Biochemist: The target is a YfiR family protein from Cytophagales: MRSASIILFILSSFHFANVVSAQSQEKVYALLMLSFAKGIQWPDLPSGQKFTIGVLEYPPLAAELTTSVGSSKIGTHTVEIKEFAHADEVSNCQIIFIPAYKARQLAQVVNKLGKSSVLIVTNKTDLIQKGSDVNFVLVDGKLRYEVNCKRIEARGMKISSTVRGRGIVVDL

The starting minibinder is: MSILEEFFENEDFNEEDADYLLDQFIDYAWALADAEDDGDDEEEVRRAEERFERRMRRFFRRRRRRRR

The two are predicted to dock like this:
Amino acid sequence: MRSASIILFILSSFHFANVVSAQSQEKVYALLMLSFAKGIQWPDLPSGQKFTIGVLEYPPLAAELTTSVGSSKIGTHTVEIKEFAHADEVSNCQIIFIPAYKARQLAQVVNKLGKSSVLIVTNKTDLIQKGSDVNFVLVDGKLRYEVNCKRIEARGMKISSTVRGRGIVVDL
Amino acid sequence: MSILEEFFENEDFNEEDADYLLDQFIDYAWALADAEDDGDDEEEVRRAEERFERRMRRFFRRRRRRRR
Repeated sequence: MRSASIILFILSSFHFANVVSAQSQEKVYALLMLSFAKGIQWPDLPSGQKFTIGVLEYPPLAAELTTSVGSSKIGTHTVEIKEFAHADEVSNCQIIFIPAYKARQLAQVVNKLGKSSVLIVTNKTDLIQKGSDVNFVLVDGKLRYEVNCKRIEARGMKISSTVRGRGIVVDL
Repeated sequence: MSILEEFFENEDFNEEDADYLLDQFIDYAWALADAEDDGDDEEEVRRAEERFERRMRRFFRRRRRRRR
């Protein structure tokens, strides 16, 4: 359909295929992670540096992020989607997604990153308690996200009132 | 430049405008999540996409008038 304007096709993938395609959890995660990228400010992101979104061994999400970003930038920063195979490889990113089946590596990522200004995003029950900053959960069967604003701000990132207000705040 | 590129790349929004745009983007993501829960209702997806596009287009048109 031509009414799927050029403006929308980046968000919906390829329109003709996307009208008949099922929406995926990865697409929703990608859109929300881009919301975090826009709605959070990183304290040491100099002009000319890429905005890097890392994904720990989760190719479908990395592909969806790449499609959803298209040629867009975050502010003046070119966006890079980077896949990591192990926790000990995580570096030089502003956001790192750790999928549920890699939850055992969360502690390693937290230890490696220390106080670095890296937003840690997860999608498994209780991981917000174990060091993630944002955690996708189901509440009454609906997808929501938990957010630890204290932990995010303690590492120098500023979270917008919209990202906070749309989440379930978990101040640990 | 698309409306999405303008949203993500532009750093000059005042707080109210930035909050509105981000809220619409998250609302769109939630609408897609709800459509997935409802078994990927294609009409629900289409309605969510059209609503989001309409709101974004209206916002940027009105913003251009305010900046004059």

Structural biologist: Every structure and binding outcome here comes from computation, and none has been measured.

Biochemist: The first candidate is E11T+L22K+E53Q. Binder Glu11 rests against target Gly75, Leu22 against Ser35 and Thr162, and Glu53 has no steady partner. Does predicted binding increase, decrease or stay unchanged?

Structural biologist: It decreases sharply in the prediction, and the binder can't be placed reliably. Lysine may be unwelcome near target Lys38, but I can't separate the three mutations.

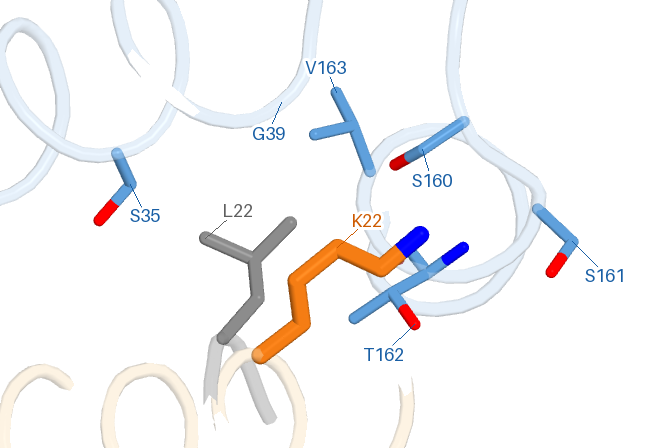
L22K laid onto the starting pose near target Ser35 and Thr162, with the old side chain gray, the new one orange and target residues blue. The close-ups each come from a single predicted structure, whose polar contacts are dashed; the text goes by what most predictions agree on, which may be fewer bonds.

Biochemist: In the binder's first helix, Phe8 touches target Leu34, Lys38 and Ile74. In the second, Asp19 hydrogen-bonds to target Thr162, and Trp30 meets Leu32, Arg144, Tyr145 and Arg166. How does F8L+D19E+W30F compare with the start?

Structural biologist: It probably outperforms it, and becomes the parent sequence. Leu8 touches less but keeps the backbone hydrogen bonds to target Lys38 and Gly75. Glu19 also reaches the Thr162 backbone, and Phe30 trades Arg166 for Leu143. Smaller hydrophobic groups and a longer acid may seat the helices better.

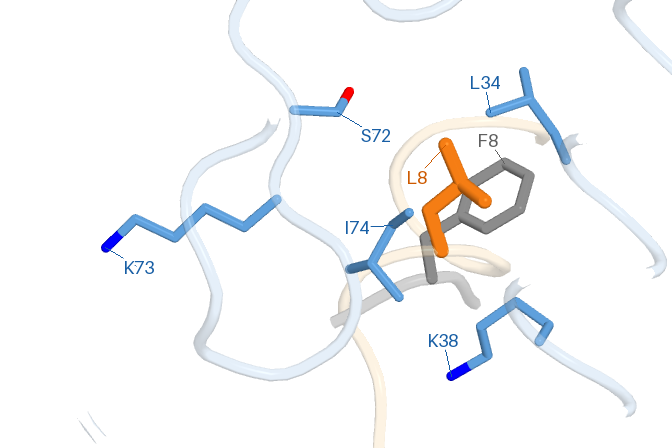
F8L beside target Leu34, Lys38 and Ile74.

Biochemist: Is E19F+F25Y+I26M+E36L predicted to bind more strongly or more weakly? Binder Glu19 bonds to target Thr162, Phe25 grazes Ser35, Ile26 sits among Leu32, Ser35, Val163 and Arg166, and Glu36 is free.

Structural biologist: Much more weakly, by prediction. The binder shifts, and Phe19 can't reproduce glutamate's hydrogen bonds. Tyr25 bonds to the target's Leu31 backbone and Leu36 reaches Ser24, but Met26 trades Leu32 and Val163 for Tyr145. The central helix may simply fit less well.

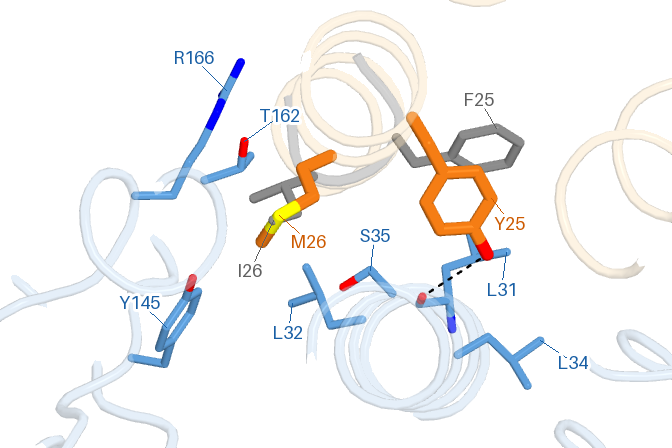
I26M and F25Y near target Leu31, Ser35, Tyr145 and Arg166.

Biochemist: What is expected of L8E+E19Y+L22W+I26L? Binder Leu8 lies against target Lys38, Glu19 bonds to Thr162, and Leu22 and Ile26 share Ser35 and Val163.

Structural biologist: Greatly diminished binding is expected, with no dependable pose. Plausibly the charge at binder position 8 suits its hydrophobic surroundings poorly, or the rings at 19 and 22 crowd the target.

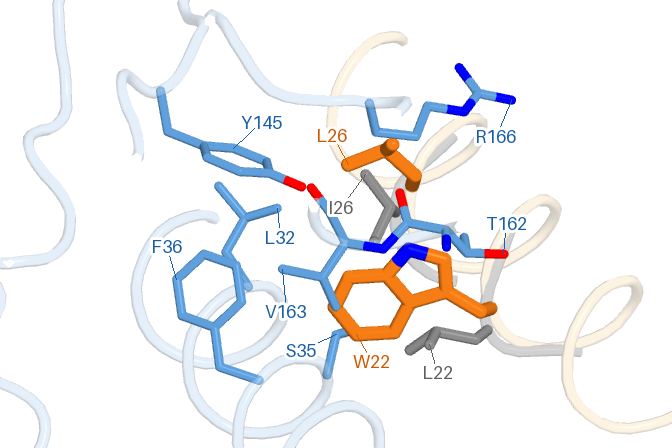
L22W and I26L laid onto the parent's pose near target Ser35, Thr162 and Val163.

Biochemist: Classify E19N+F25A+D27P. Binder Glu19 bonds to target Thr162, Phe25 skims Ser35, and Asp27 forms a salt bridge with Arg166.

Structural biologist: Predicted binding is greatly decreased, although Asn19 hydrogen-bonds to target Ser160, Ser161 and Thr162. Ala25 hardly reaches the surface, and Pro27 loses the salt bridge. Proline lacks the backbone hydrogen a helix needs, so I suspect it strains this one.

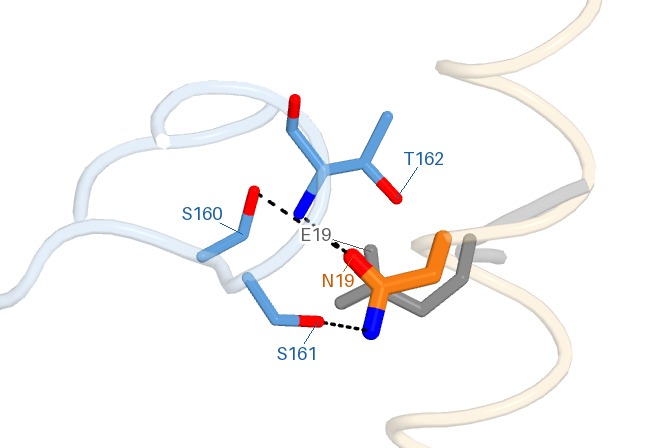
E19N beside target Ser160, Ser161 and Thr162.

Biochemist: Evaluate E5D+L22F+E49L. Binder Glu5 brushes target Ser72, Leu22 fits against Ser35, Gly39, Thr162 and Val163, and Glu49 brushes Lys27.

Structural biologist: It probably falls far short of the parent sequence. Asp5 bonds to target Ser72, and Leu49 has no partner. Phe22 leaves Ser35 and Val163 for Lys38 and Ser160, while binder Leu8 loses its packing against Lys38. The ring may be too bulky there.

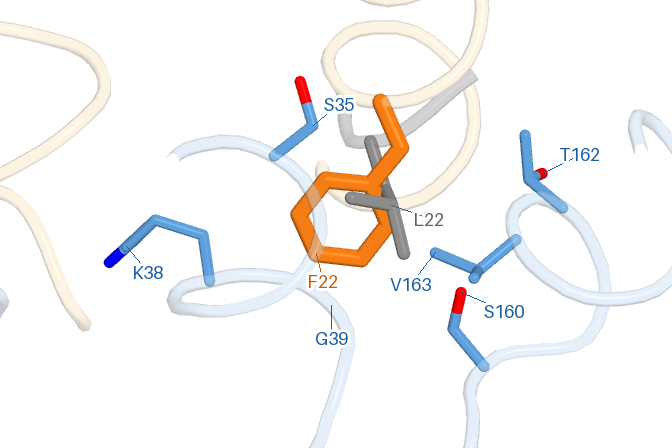
L22F among target Ser35, Lys38, Gly39 and Thr162.

Biochemist: Is I3P+E9A+F25L predicted to be stronger or weaker? Binder Ile3 is free, Glu9 touches target Ser72 and bonds to the Lys73 backbone, and Phe25 grazes Ser35.

Structural biologist: Stronger in the prediction, so it is the new parent sequence. Leu25 settles against target Leu31 and Ser35, perhaps fitting better than a rigid ring. Ala9 pairs with Lys73 backbone to backbone. Pro3 touches nothing and sits in the first helical turn, where proline is usually tolerated.

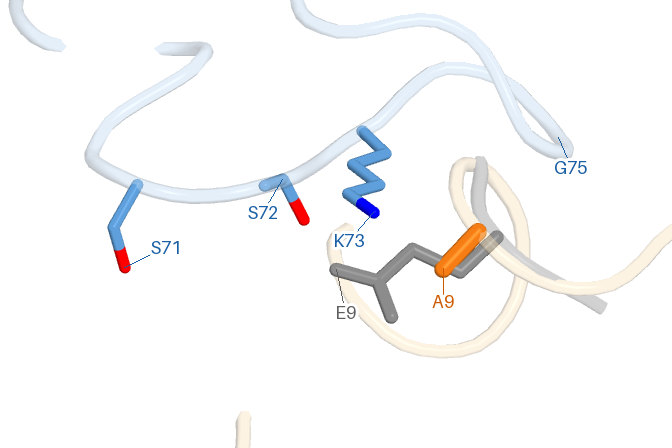
E9A beside target Ser72 and Lys73.

Biochemist: What should E5Q+D23N+E36I+V45K do? Binder Glu5 rests on target Ser72, Asp23 forms a salt bridge with Arg166, Glu36 skims Ser21 and Ser24, and Val45 is free.

Structural biologist: It is expected to enhance binding, and all four mutations carry forward. Gln5 hydrogen-bonds to the target's Val69 backbone, perhaps because its amide can donate a hydrogen where a charged glutamate can't. Asn23 keeps a hydrogen bond to Arg166, Ile36 meets Ser24, and Lys45 meets Gln23. Better contact at both ends of the interface may be the shared reason.

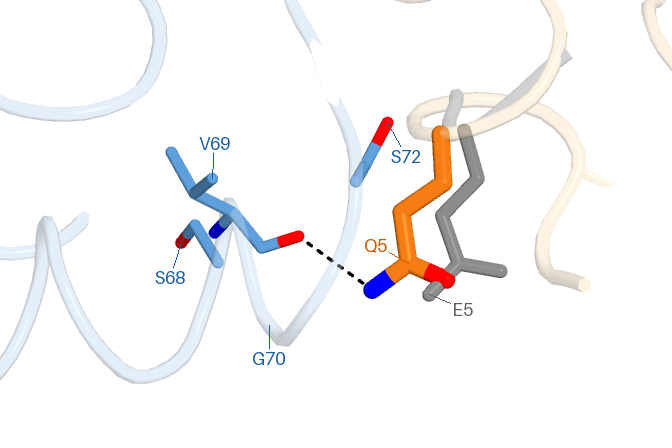
E5Q beside target Val69 and Ser72.

Biochemist: How would you class L21G+D38N+E42A? Of these binder residues, only Asp38 engages the target, through a salt bridge from its loop to Lys142.

Structural biologist: Predicted binding is essentially unchanged, so the parent sequence stays. None of the new residues makes steady contact. The lost bridge seems dispensable, perhaps because exposed charges are already well satisfied by water.

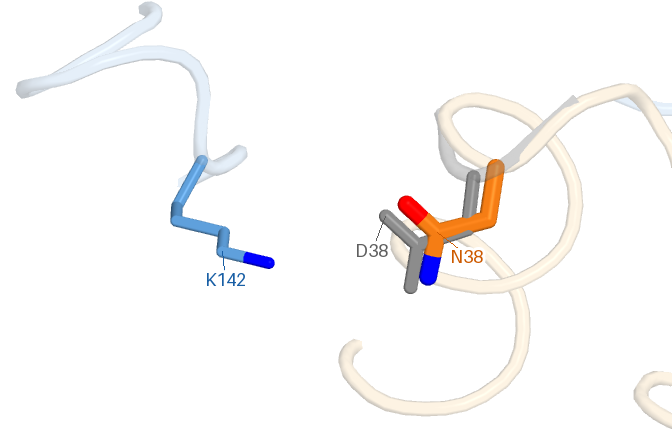
D38N near target Lys142.

Biochemist: How does N10A+N14T+E42A measure up? Binder Asn10, in a loop, bonds through its backbone to target Lys38, while Asn14 and Glu42 are free.

Structural biologist: It probably matches the parent sequence, and isn't kept. Ala10 makes the same bond, which presumably needs no particular side chain. The other two positions stay clear of the target.

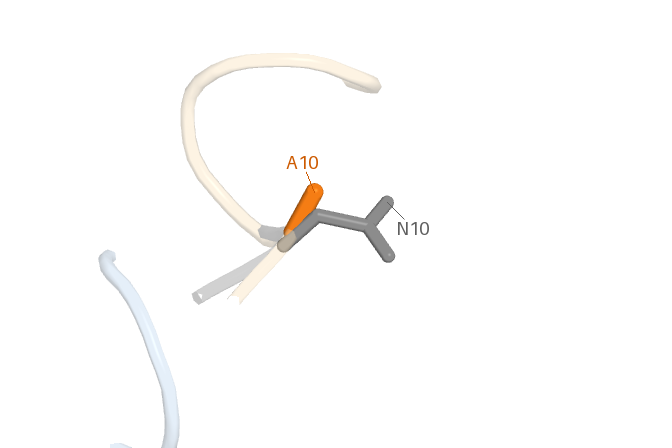
N10A, with no target residue close enough to be drawn.

Biochemist: Would you expect L8I+D34P+K45L+E49W to be stronger or weaker? Binder Leu8 touches target Leu34, Lys38 and Ile74, and Asp34 grazes Lys142. From the third helix, Lys45 touches target Gln23 and Glu49 hydrogen-bonds to it.

Structural biologist: Weaker, as modelled. Ile8 keeps its backbone bonds and swaps target Leu34 for Val69, and Leu45 still meets Gln23. Trp49 and Pro34 touch nothing. Another proline inside the central helix is a plausible cause, though it isn't isolated.

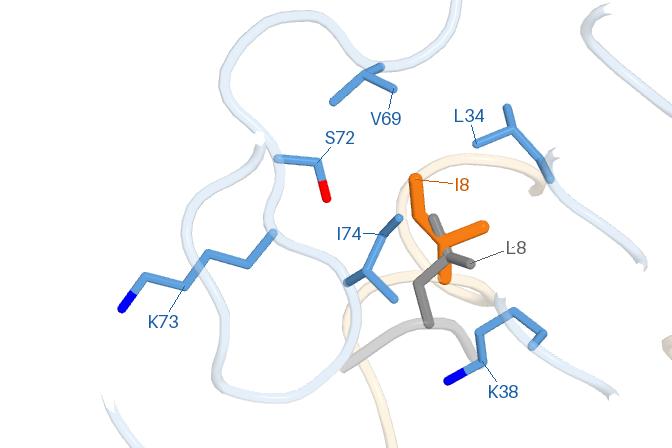
L8I among target Leu34, Lys38, Val69 and Ile74.

Biochemist: What is the expected effect of L22E+D27Q+D37E+E49D? Binder Leu22 touches target Ser35 and Thr162, Asp27 pairs with Arg166, Asp37 skims Gly141 and Lys142, and Glu49 bonds to Gln23.

Structural biologist: No appreciable effect is expected, so nothing carries forward. Glu22 stays against target Thr162 and bonds to Ser160, suggesting that this position needn't be hydrophobic. Gln27 touches Arg166 without a salt bridge, Glu37 remains marginal, and Asp49 loses Gln23.

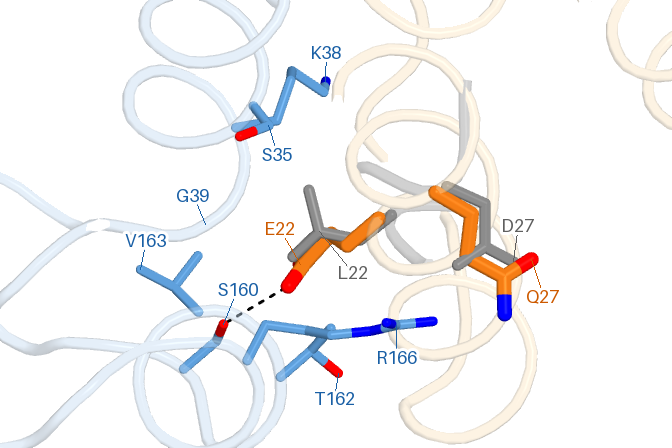
L22E and D27Q near target Ser160, Thr162 and Arg166.

Biochemist: Classify L4Y+L22F+Y28F+E42R. Binder Leu4 grazes target Leu31, Leu34 and Ser68, Leu22 touches Ser35 and Thr162, Tyr28 lies on Leu31, and Glu42 is free.

Structural biologist: A large predicted decrease. Tyr4 presses closer to those same target residues, Phe28 keeps Leu31, and Arg42 stays free. Phe22 spreads onto Lys38 and Gly39, while binder Leu8 loses its packing against Leu34 and Lys38. This echoes the earlier L22F candidate, so added bulk may be displacing the first helix.

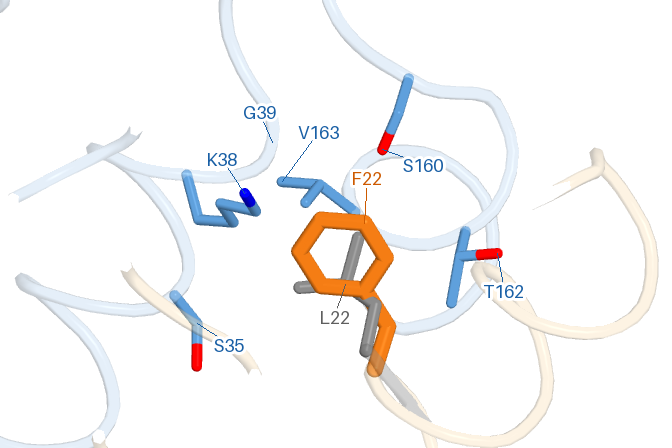
L22F near target Ser35, Lys38, Gly39 and Thr162.

Biochemist: Evaluate F7D+F30D+L32F. Binder Phe7 lies against target Lys38 and bonds to it through the backbone. Phe30 meets target Leu32, Arg144, Tyr145 and Arg166, and binder Leu32 meets Gln23, Lys27 and Val28.

Structural biologist: It probably underperforms the parent sequence badly, and no trustworthy pose emerges. Both aspartates replace hydrophobic surface with charge that is costly to bury, which nearby basic residues apparently don't offset.

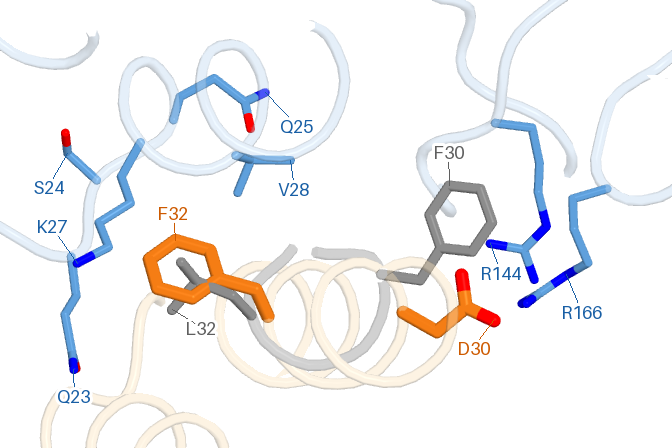
F30D and L32F laid onto the parent's pose near target Val28, Arg144 and Arg166.

Biochemist: Is Q5I+F7D+F30I+L32Q modelled as stronger or weaker? Binder Gln5 bonds to target Val69 and Ser72, Phe7 covers Lys38, Phe30 sits by Tyr145, and Leu32 spans Gln23, Lys27 and Val28.

Structural biologist: Far weaker by prediction, with a shifted pose. Ile5 and Asp7 lose contact, Ile30 only skims the target, and Gln32 keeps just Gln23. Binder Leu8 loses its packing too, so the first helix seems to come loose. F7D is shared with the previous candidate, making it a suspect.

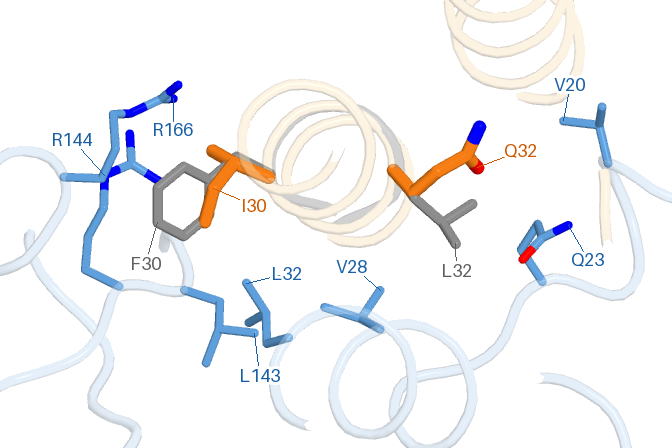
F30I and L32Q near target Gln23, Val28, Leu143 and Arg144.

Biochemist: What do you expect from E11D+A18L+E42A? Binder Glu11 rests on target Gly75, while Ala18 and Glu42 have no partners.

Structural biologist: No real change in predicted binding, and the parent sequence stands. Asp11 keeps target Gly75 and adds a salt bridge to Lys38, Leu18 grazes Lys38, and Ala42 is free. The new bridge may be too exposed to add much.

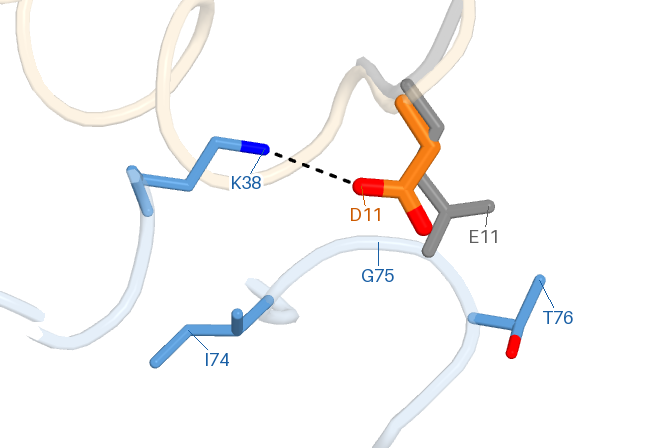
E11D beside target Lys38 and Gly75.

Biochemist: Classify E6R+A9E+F13L+D37A. Binder Ala9 pairs with the target's Lys73 backbone, Asp37 skims Gly141 and Lys142, and Glu6 and Phe13 are free.

Structural biologist: Unchanged in the prediction, so it isn't adopted. Glu9 adds hydrogen bonds to target Ser72 and Lys73, while the other three remain marginal or free. That hints that E9A wasn't the main source of the earlier gain.

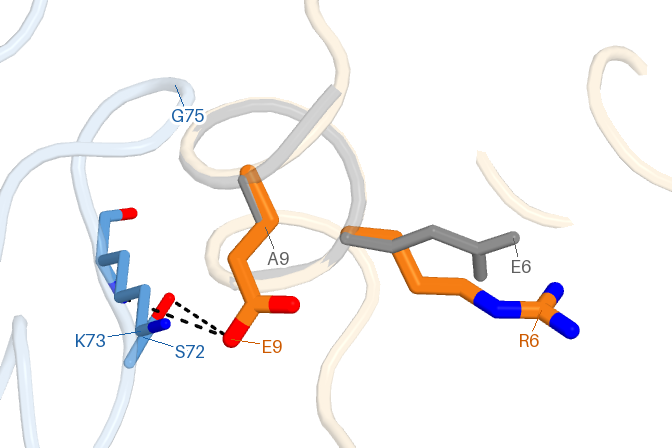
A9E and E6R near target Ser72, Lys73 and Gly75.

Biochemist: How does D27F+F30L+D37K compare? Binder Asp27 pairs with target Arg166, Phe30 meets Leu32, Arg144, Tyr145 and Arg166, and Asp37 brushes Gly141 and Lys142.

Structural biologist: It probably matches the parent sequence, which stays. Phe27 only grazes target Arg166, Leu30 keeps just Leu32, and Lys37 rests on Gly141. The thinner contacts don't explain the even result, but binder position 30 apparently needn't be aromatic.

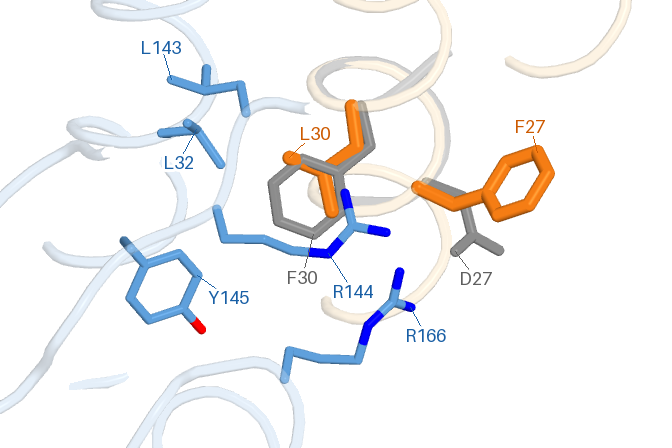
F30L and D27F near target Leu32, Tyr145 and Arg166.

Biochemist: Which design is best overall?

Structural biologist: The one combining F8L+D19E+W30F, I3P+E9A+F25L and E5Q+D23N+E36I+V45K. It has a confidently modelled interface and is predicted to bind far better than the start: MSPLQEFLANEDFNEEDAEYLLNQLIDYAFALADAIDDGDDEEEKRRAEERFERRMRRFFRRRRRRRR

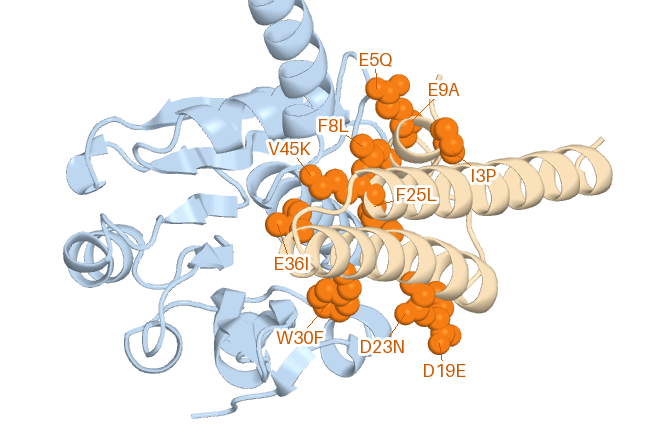
The final complex, with the target pale blue, the binder pale orange and side chains that differ from the start as orange spheres.

Biochemist: What does this target want from a binder?

Structural biologist: The predictions favor an intact central helix with a hydrophobic face. Binder Leu25, Ile26, Tyr28, Ala29, Leu32 and Ala33 cover the target surface around Val28, Leu31, Leu32 and Ser35. Phenylalanine or leucine suits binder position 30, while leucine or glutamate suits 22.

They also favor a close-fitting first helix, with hydrophobic Phe7 and Leu8 against target Lys38, an amide at binder position 5 for Val69, and backbone bonds to Lys38, Lys73 and Gly75. Polar residues at binder positions 23 and 27 meet target Arg166, though individual salt bridges seem to matter little.

The predictions disfavor rings at binder positions 19 and 22, lysine at 22, acids at 7, 8 and 30, and proline within the central helix. Each of these came with other mutations, so those warnings remain inferences.